# Mutating a minibinder against a bacterial enzyme

The target is a bacterial bifunctional nicotinamide mononucleotide adenylyltransferase/ADP-ribose pyrophosphatase.

Target sequence: MLQIIQDRYNGVIVQPESLPNSIDEFTRELDECLQSVQYASLVWISIASKVAEFIPILVQRGFEFHSCHEQALLLVKKINPNAYVPTTKNFIVGVGAVVLHNNYVLVVKHIESNNYALPGGHIELRESIQEALIREVYEETGVTVEFESILNIGHFRQGQFGESNVYIVCTAQAKDTTISVVDSDEIAEALWMNIDEFLQSEYANVYNKAVVRAAITNVELKLQLQSLPLRVSDAEVFL

Starting binder: GRRERLRELALLIFRLGMEFSRERQRYYRRRARGGDGDDDDADEAAQRRMRRIKEELKAALAAFLEEFEALRAQ

Modelled complex:
Amino acid sequence: MLQIIQDRYNGVIVQPESLPNSIDEFTRELDECLQSVQYASLVWISIASKVAEFIPILVQRGFEFHSCHEQALLLVKKINPNAYVPTTKNFIVGVGAVVLHNNYVLVVKHIESNNYALPGGHIELRESIQEALIREVYEETGVTVEFESILNIGHFRQGQFGESNVYIVCTAQAKDTTISVVDSDEIAEALWMNIDEFLQSEYANVYNKAVVRAAITNVELKLQLQSLPLRVSDAEVFL
Amino acid sequence: GRRERLRELALLIFRLGMEFSRERQRYYRRRARGGDGDDDDADEAAQRRMRRIKEELKAALAAFLEEFEALRAQ
Repeated sequence: MLQIIQDRYNGVIVQPESLPNSIDEFTRELDECLQSVQYASLVWISIASKVAEFIPILVQRGFEFHSCHEQALLLVKKINPNAYVPTTKNFIVGVGAVVLHNNYVLVVKHIESNNYALPGGHIELRESIQEALIREVYEETGVTVEFESILNIGHFRQGQFGESNVYIVCTAQAKDTTISVVDSDEIAEALWMNIDEFLQSEYANVYNKAVVRAAITNVELKLQLQSLPLRVSDAEVFL
Repeated sequence: GRRERLRELALLIFRLGMEFSRERQRYYRRRARGGDGDDDDADEAAQRRMRRIKEELKAALAAFLEEFEALRAQ
């Protein structure tokens, strides 16, 4: 019999060890389980290759592929058609770093890209803006930085899957300027590029040029981290 | 036989599902890097791969269910 546990987002998770050995048994137990959990918003199930024969049954019942982890597929069914699916977001939040040193700006080129970009990437779960910035700069360039300010927020609403991207551009100061690409599977090149060369390059986009110009010219418009006696912990407030 | 064919189709479906999920994860990582169209060529290539995978999944799912119905009718 399928065993379930509840999660904190009004979903239920089918325990993998409760899966039966046959399609017929699985089909019957799945239908009984789905009937019993109509109160939930979501049903989650993880499928390893040894029970891959259950996947067509799940798809017939309205399950969709959600994600994978090593050797298992995670599938999800929305019981409530308006349910929020925690790991598929309408918003992606990332950071980008303007790191200036003398007349140079730190840039990267991703393996599948023709353009030079600012180092940066996704803010991970429970990671601060400052932690994400420092981590991404180091992973992509090997440069060690100290966080300075938030310079700009870009909001890009037209993602290919309907998502919005919120991109937080920060300034940071290099503590060690040595280039050593750590994430060589994703980064083709990291370098210190002359600022005027970057601003005039056909291989740098308009947005990145604008934020680099702003880093140089808008000294008084940068938001600084504040030390406030907030009631919550692990908060960052920039004013 | 028929059961062996079902197992082969199930493993194909599993592999295709893994590939699709990995492509989607790569797309989200690229989007988190920001930029104004910098990754358009990579995103377009990934969309082509994902469409191909979805068509193969649709075909494999249909084939599995056809074989399963035939087995059940015996």

All structures and binding effects here are computed, and none has been tested experimentally.

## R to L at position 31, G to I at position 34

The binder's R31 rests against the target's I92 and N165 and forms a salt bridge with E163, while G34 grazes target Y167. Would a mutant with leucine and isoleucine here outcompete the starting design?

Plausibly not; the predictions look evenly matched. Neither new residue finds a lasting contact, suggesting that the salt bridge is dispensable. The starting design remains the baseline.

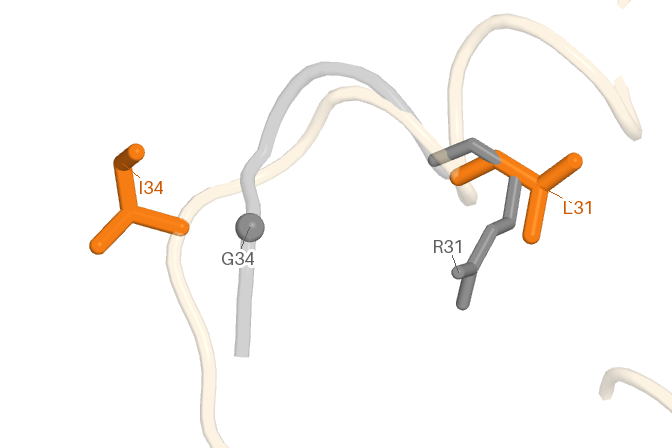
R to L at position 31 and G to I at position 34, with old side chains gray and new ones orange; target residues, otherwise blue, are too distant to appear. Dashes in these pictures mark polar contacts in a single prediction; only those that persist from model to model count as bonds in the text.

## L to W at position 65

L65, on the binder's second helix, lies against target P56 and Q60. With tryptophan here, does the binder hold on as well as before?

Yes, and it is predicted to hold even better. W65 keeps both contacts and adds target I57, so its broad ring probably covers more of this largely nonpolar helical patch. Elsewhere, binder R7 gains a salt bridge with target E53. This mutant becomes the baseline.

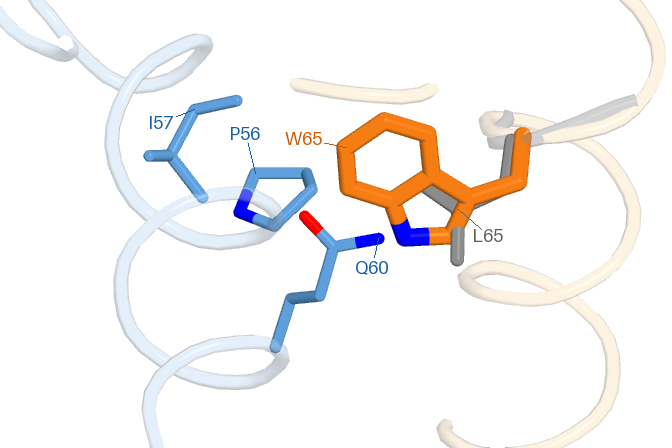
L to W at position 65, beside target P56, I57 and Q60.

## M to A at position 18, S to Q at position 21

On the binder's first helix, M18 touches target C68, Q71, A72 and L73, and S21 meets S67 and C68. Would you expect alanine and glutamine to loosen the hold?

Yes, the predicted hold loosens greatly. A18 hardly reaches target C68, and Q21 touches only that residue. Lost packing against the target's strands is a likely cause, though the mutations cannot be judged separately. Both are dropped.

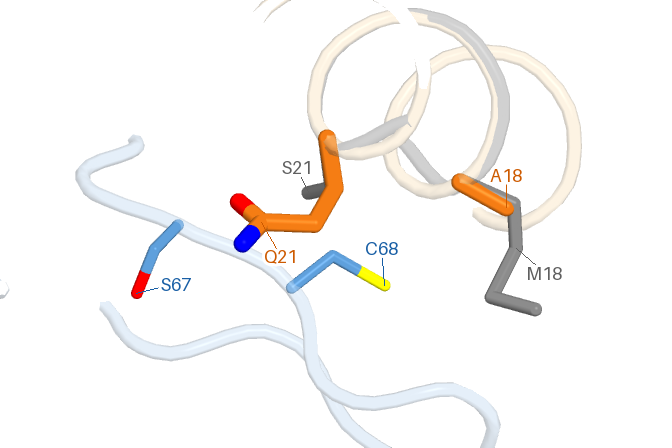
M to A at position 18 and S to Q at position 21, near target S67 and C68.

## F to H at position 14, W to T at position 65

Binder F14 nestles among target A48, S49, A52, I55 and L73, while W65 covers P56, I57 and Q60. Are histidine and threonine a gain or a loss for binding?

Seemingly a large loss, by the prediction. H14 hydrogen-bonds to the backbone of target I47 and S49 but leaves A52 and I55, and T65 retains only P56. Both sites give up hydrophobic contact, so either or both could be responsible. The baseline stands.

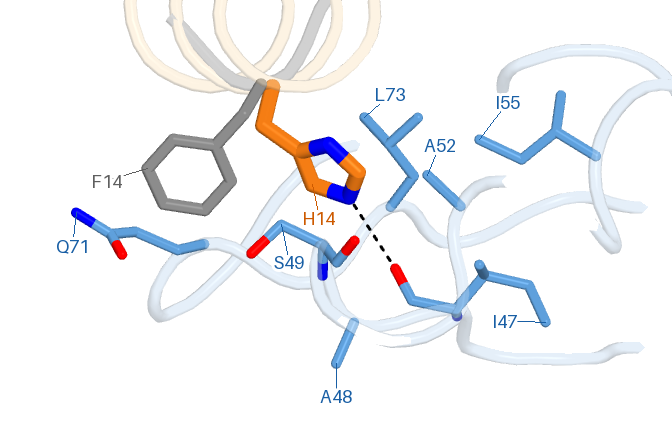
F to H at position 14, among target residues including I47, S49, A52 and I55.

## Q to A at position 47

In the baseline, Q47 on the second helix has no stable target partner. Would an alanine mutant compete better for the target?

Plausibly not; the two are computed to be about level. A47 only brushes target Q160, and there was apparently little to lose. Q47 stays.

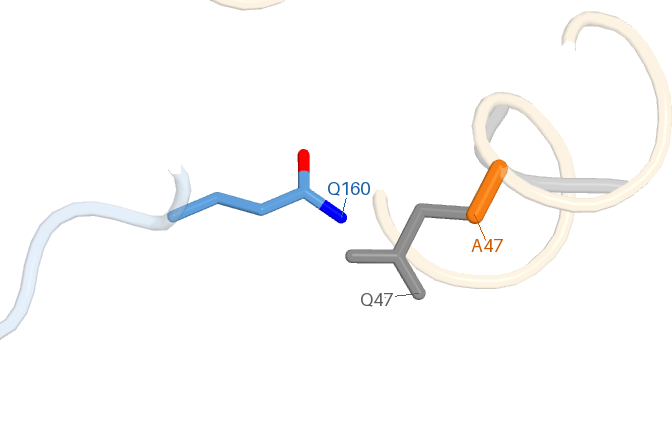
Q to A at position 47, near target Q160.

## F to W at position 14, L to D at position 61

Binder F14 occupies the patch around target A52, I55 and L73, and L61 leans on target P56. Does a mutant with tryptophan and aspartate hold on as well?

No, it is predicted to hold less well. W14 keeps the old contacts and adds target I47 and Q71, but D61 scarcely meets P56 and V59. A charge beside nonpolar residues may be the cost, although the bulkier ring could also contribute. Neither mutation is kept.

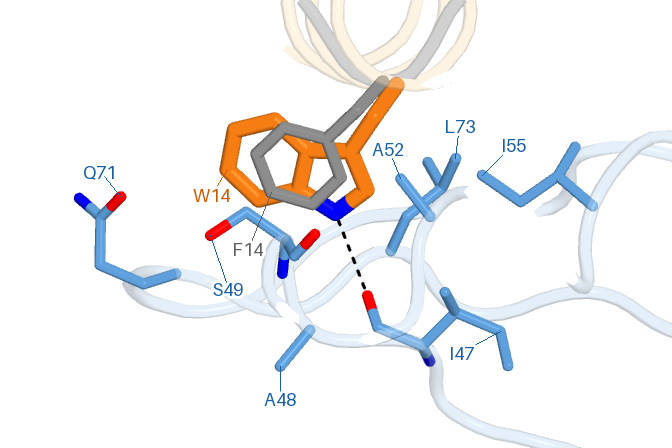
F to W at position 14, among target residues including I47, I55, Q71 and L73.

## G to V at position 34

G34, in the binder's loop, makes no consistent contact in the baseline. Would valine loosen the hold?

No, the modelled hold is essentially unchanged. V34 reaches target Y167, V169 and Y207, and the contacts do not explain why this brings no benefit. Glycine stays.

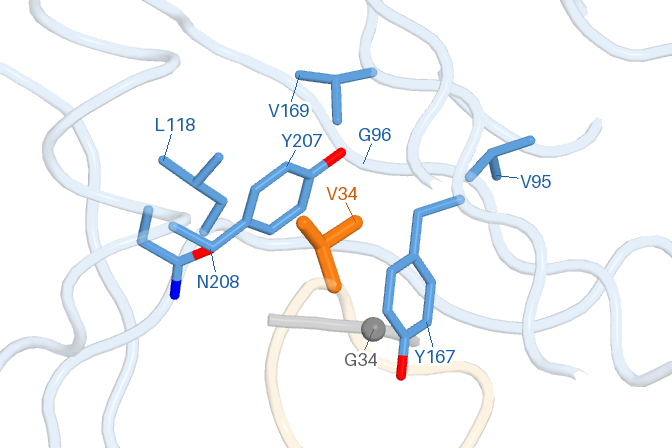
G to V at position 34, with target residues including Y167, V169 and Y207.

## A to P at position 10

A10, on the binder's first helix, sits against target A52 and E53. Is proline a gain or a loss?

Seemingly neither; the prediction is a wash. Proline often strains helices, but here it keeps both contacts. Binder R7 loses its salt bridge with target E53, suggesting that this pairing matters little. The baseline keeps alanine.

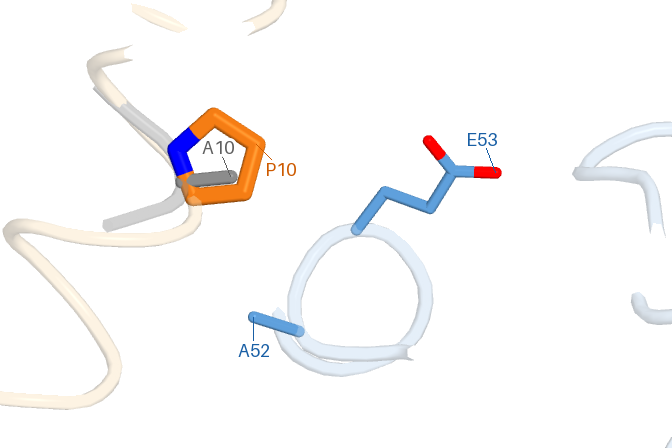
A to P at position 10, beside target A52 and E53.

## M to R at position 18, F to W at position 64

Binder M18 spans target C68, Q71, A72 and L73, while F64 touches P56. Would a mutant with arginine and tryptophan outcompete the baseline?

Plausibly not; their predicted binding is similar. R18 still lies against target C68 and L73 and hydrogen-bonds to the E70 backbone, while W64 adds target I23. Arginine's long stem may partly stand in for methionine. Neither mutation carries forward.

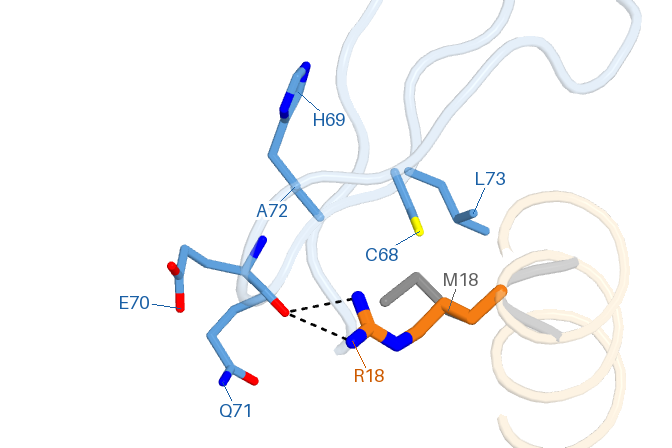
M to R at position 18, along target residues C68 through L73.

## E to A at position 66

E66, on the binder's second helix, has no regular contact with the target. Does the alanine mutant hold on as well?

Yes, just as well in the prediction. A66 finds no partner either, which probably explains the tie. The baseline is unchanged.

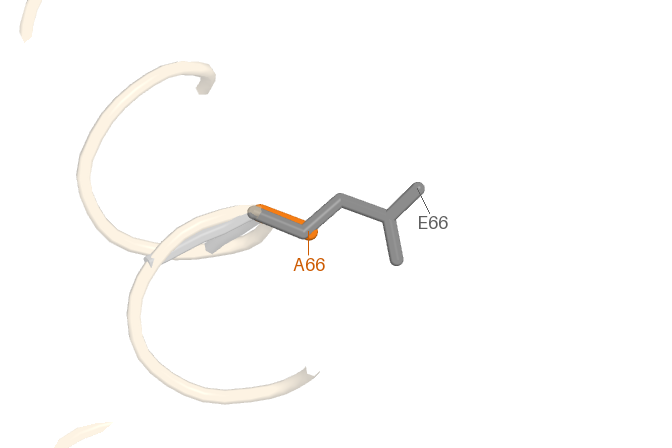
E to A at position 66, with no target residue near enough to show.

## F to Y at position 68, R to A at position 72

Binder F68 touches target I23, and R72 forms a salt bridge with target D24. Should we expect tyrosine and alanine to loosen the grip?

No, the computed grip is about the same. Y68 keeps the I23 contact and hydrogen-bonds to D24, perhaps offsetting the lost salt bridge. The pair is set aside.

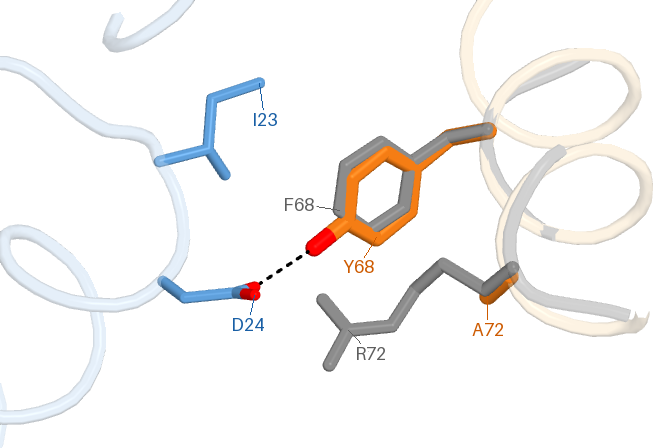
F to Y at position 68 and R to A at position 72, by target I23 and D24.

## A to G at position 10, D to Y at position 36

Binder A10 meets target A52 and E53, while the loop's D36 skims target V232. Do glycine and tyrosine add up to a gain or a loss?

Seemingly neither, as predicted. G10 nearly loses both contacts, while Y36 settles against target F156 and N165, hydrogen-bonding to the latter. The effects may cancel, or both may be small. The baseline stays.

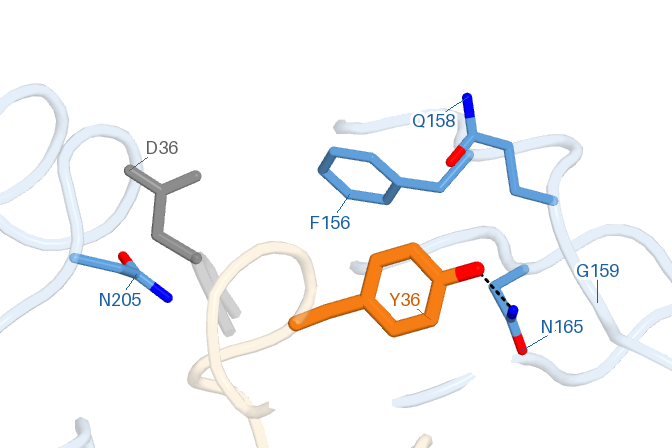
D to Y at position 36, with target residues including F156 and N165.

## R to H at position 22

R22, on the binder's first helix, only just reaches target C68 and E70. Would a histidine mutant beat the baseline?

Plausibly not; they are modelled as an even match. H22 rests more fully on C68, apparently too small a change to matter. Arginine remains.

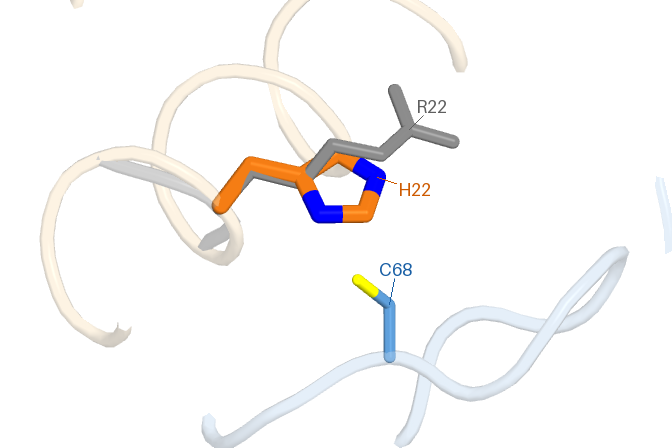
R to H at position 22, next to target C68.

## I to V at position 13

I13, also on the first helix, presses against target I55. Does the binder hold on as well with the shorter valine?

Yes, it is expected to hold just as well. V13 still meets I55, so the extra carbon seems unnecessary. With no gain, I13 stays.

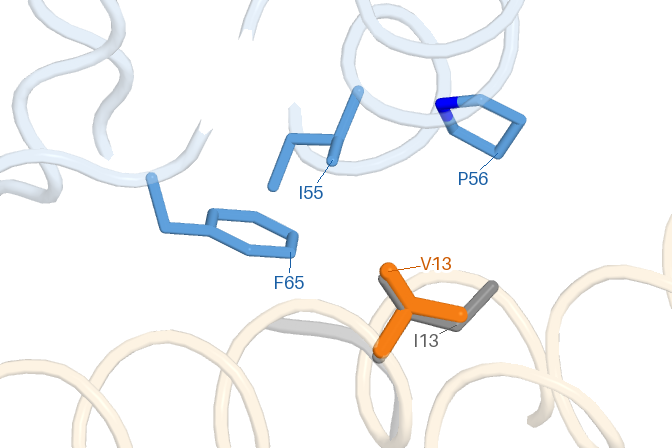
I to V at position 13, near target I55, P56 and F65.

## S to V at position 21, A to Q at position 32

Binder S21 touches target S67 and C68, while A32, further along the first helix, has no stable partner. Would valine and glutamine loosen the hold?

No, they are predicted to tighten it. V21 keeps both contacts and adds target F65 and L73, and Q32 reaches target I92. A compact hydrophobic side chain probably suits the strand surface better than serine, but neither mutation is tested alone. Both join the baseline.

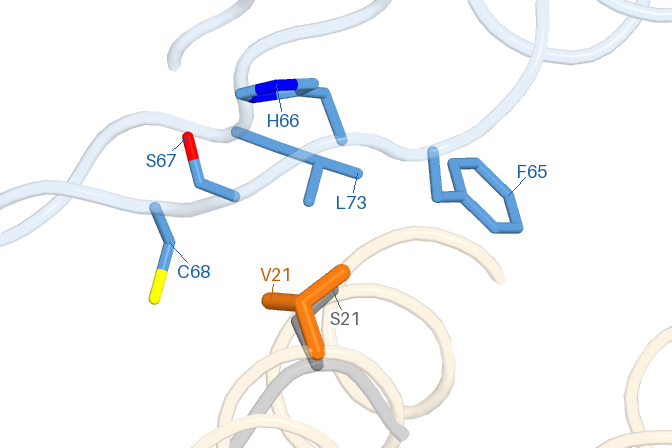
S to V at position 21, against target F65, H66, S67, C68 and L73.

## What this target wants from a binder

The best design combines S to V at position 21, A to Q at position 32 and L to W at position 65, and is predicted to bind far better than the start.

Final binder: GRRERLRELALLIFRLGMEFVRERQRYYRRRQRGGDGDDDDADEAAQRRMRRIKEELKAALAAFWEEFEALRAQ

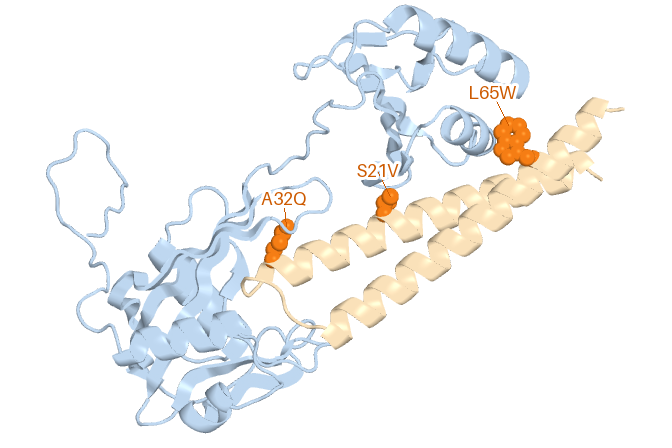
The final complex, with the target pale blue, the binder pale orange and the mutated side chains as orange spheres.

The predictions favor hydrophobic coverage of two neighboring target surfaces. On the helix bearing P56, I57 and Q60, they favor a large aromatic at binder position 65, the only gain traced to a single mutation, alongside nonpolar L61 and F64. On the strands bearing F65, C68 and L73, they appear to favor a long side chain at binder position 18 and a compact nonpolar one at 21, with glutamine at 32 possibly helping further along. The binder's aromatic F14 bridges the two surfaces.

They disfavor the pairs of mutations that shrink these core side chains or make them more polar: A18 with Q21, H14 with T65, and D61 even alongside the larger W14. Extra hydrogen bonds do not appear to make up for that lost packing, and new contacts from the binder's loop at positions 34 and 36 bring no clear predicted gain.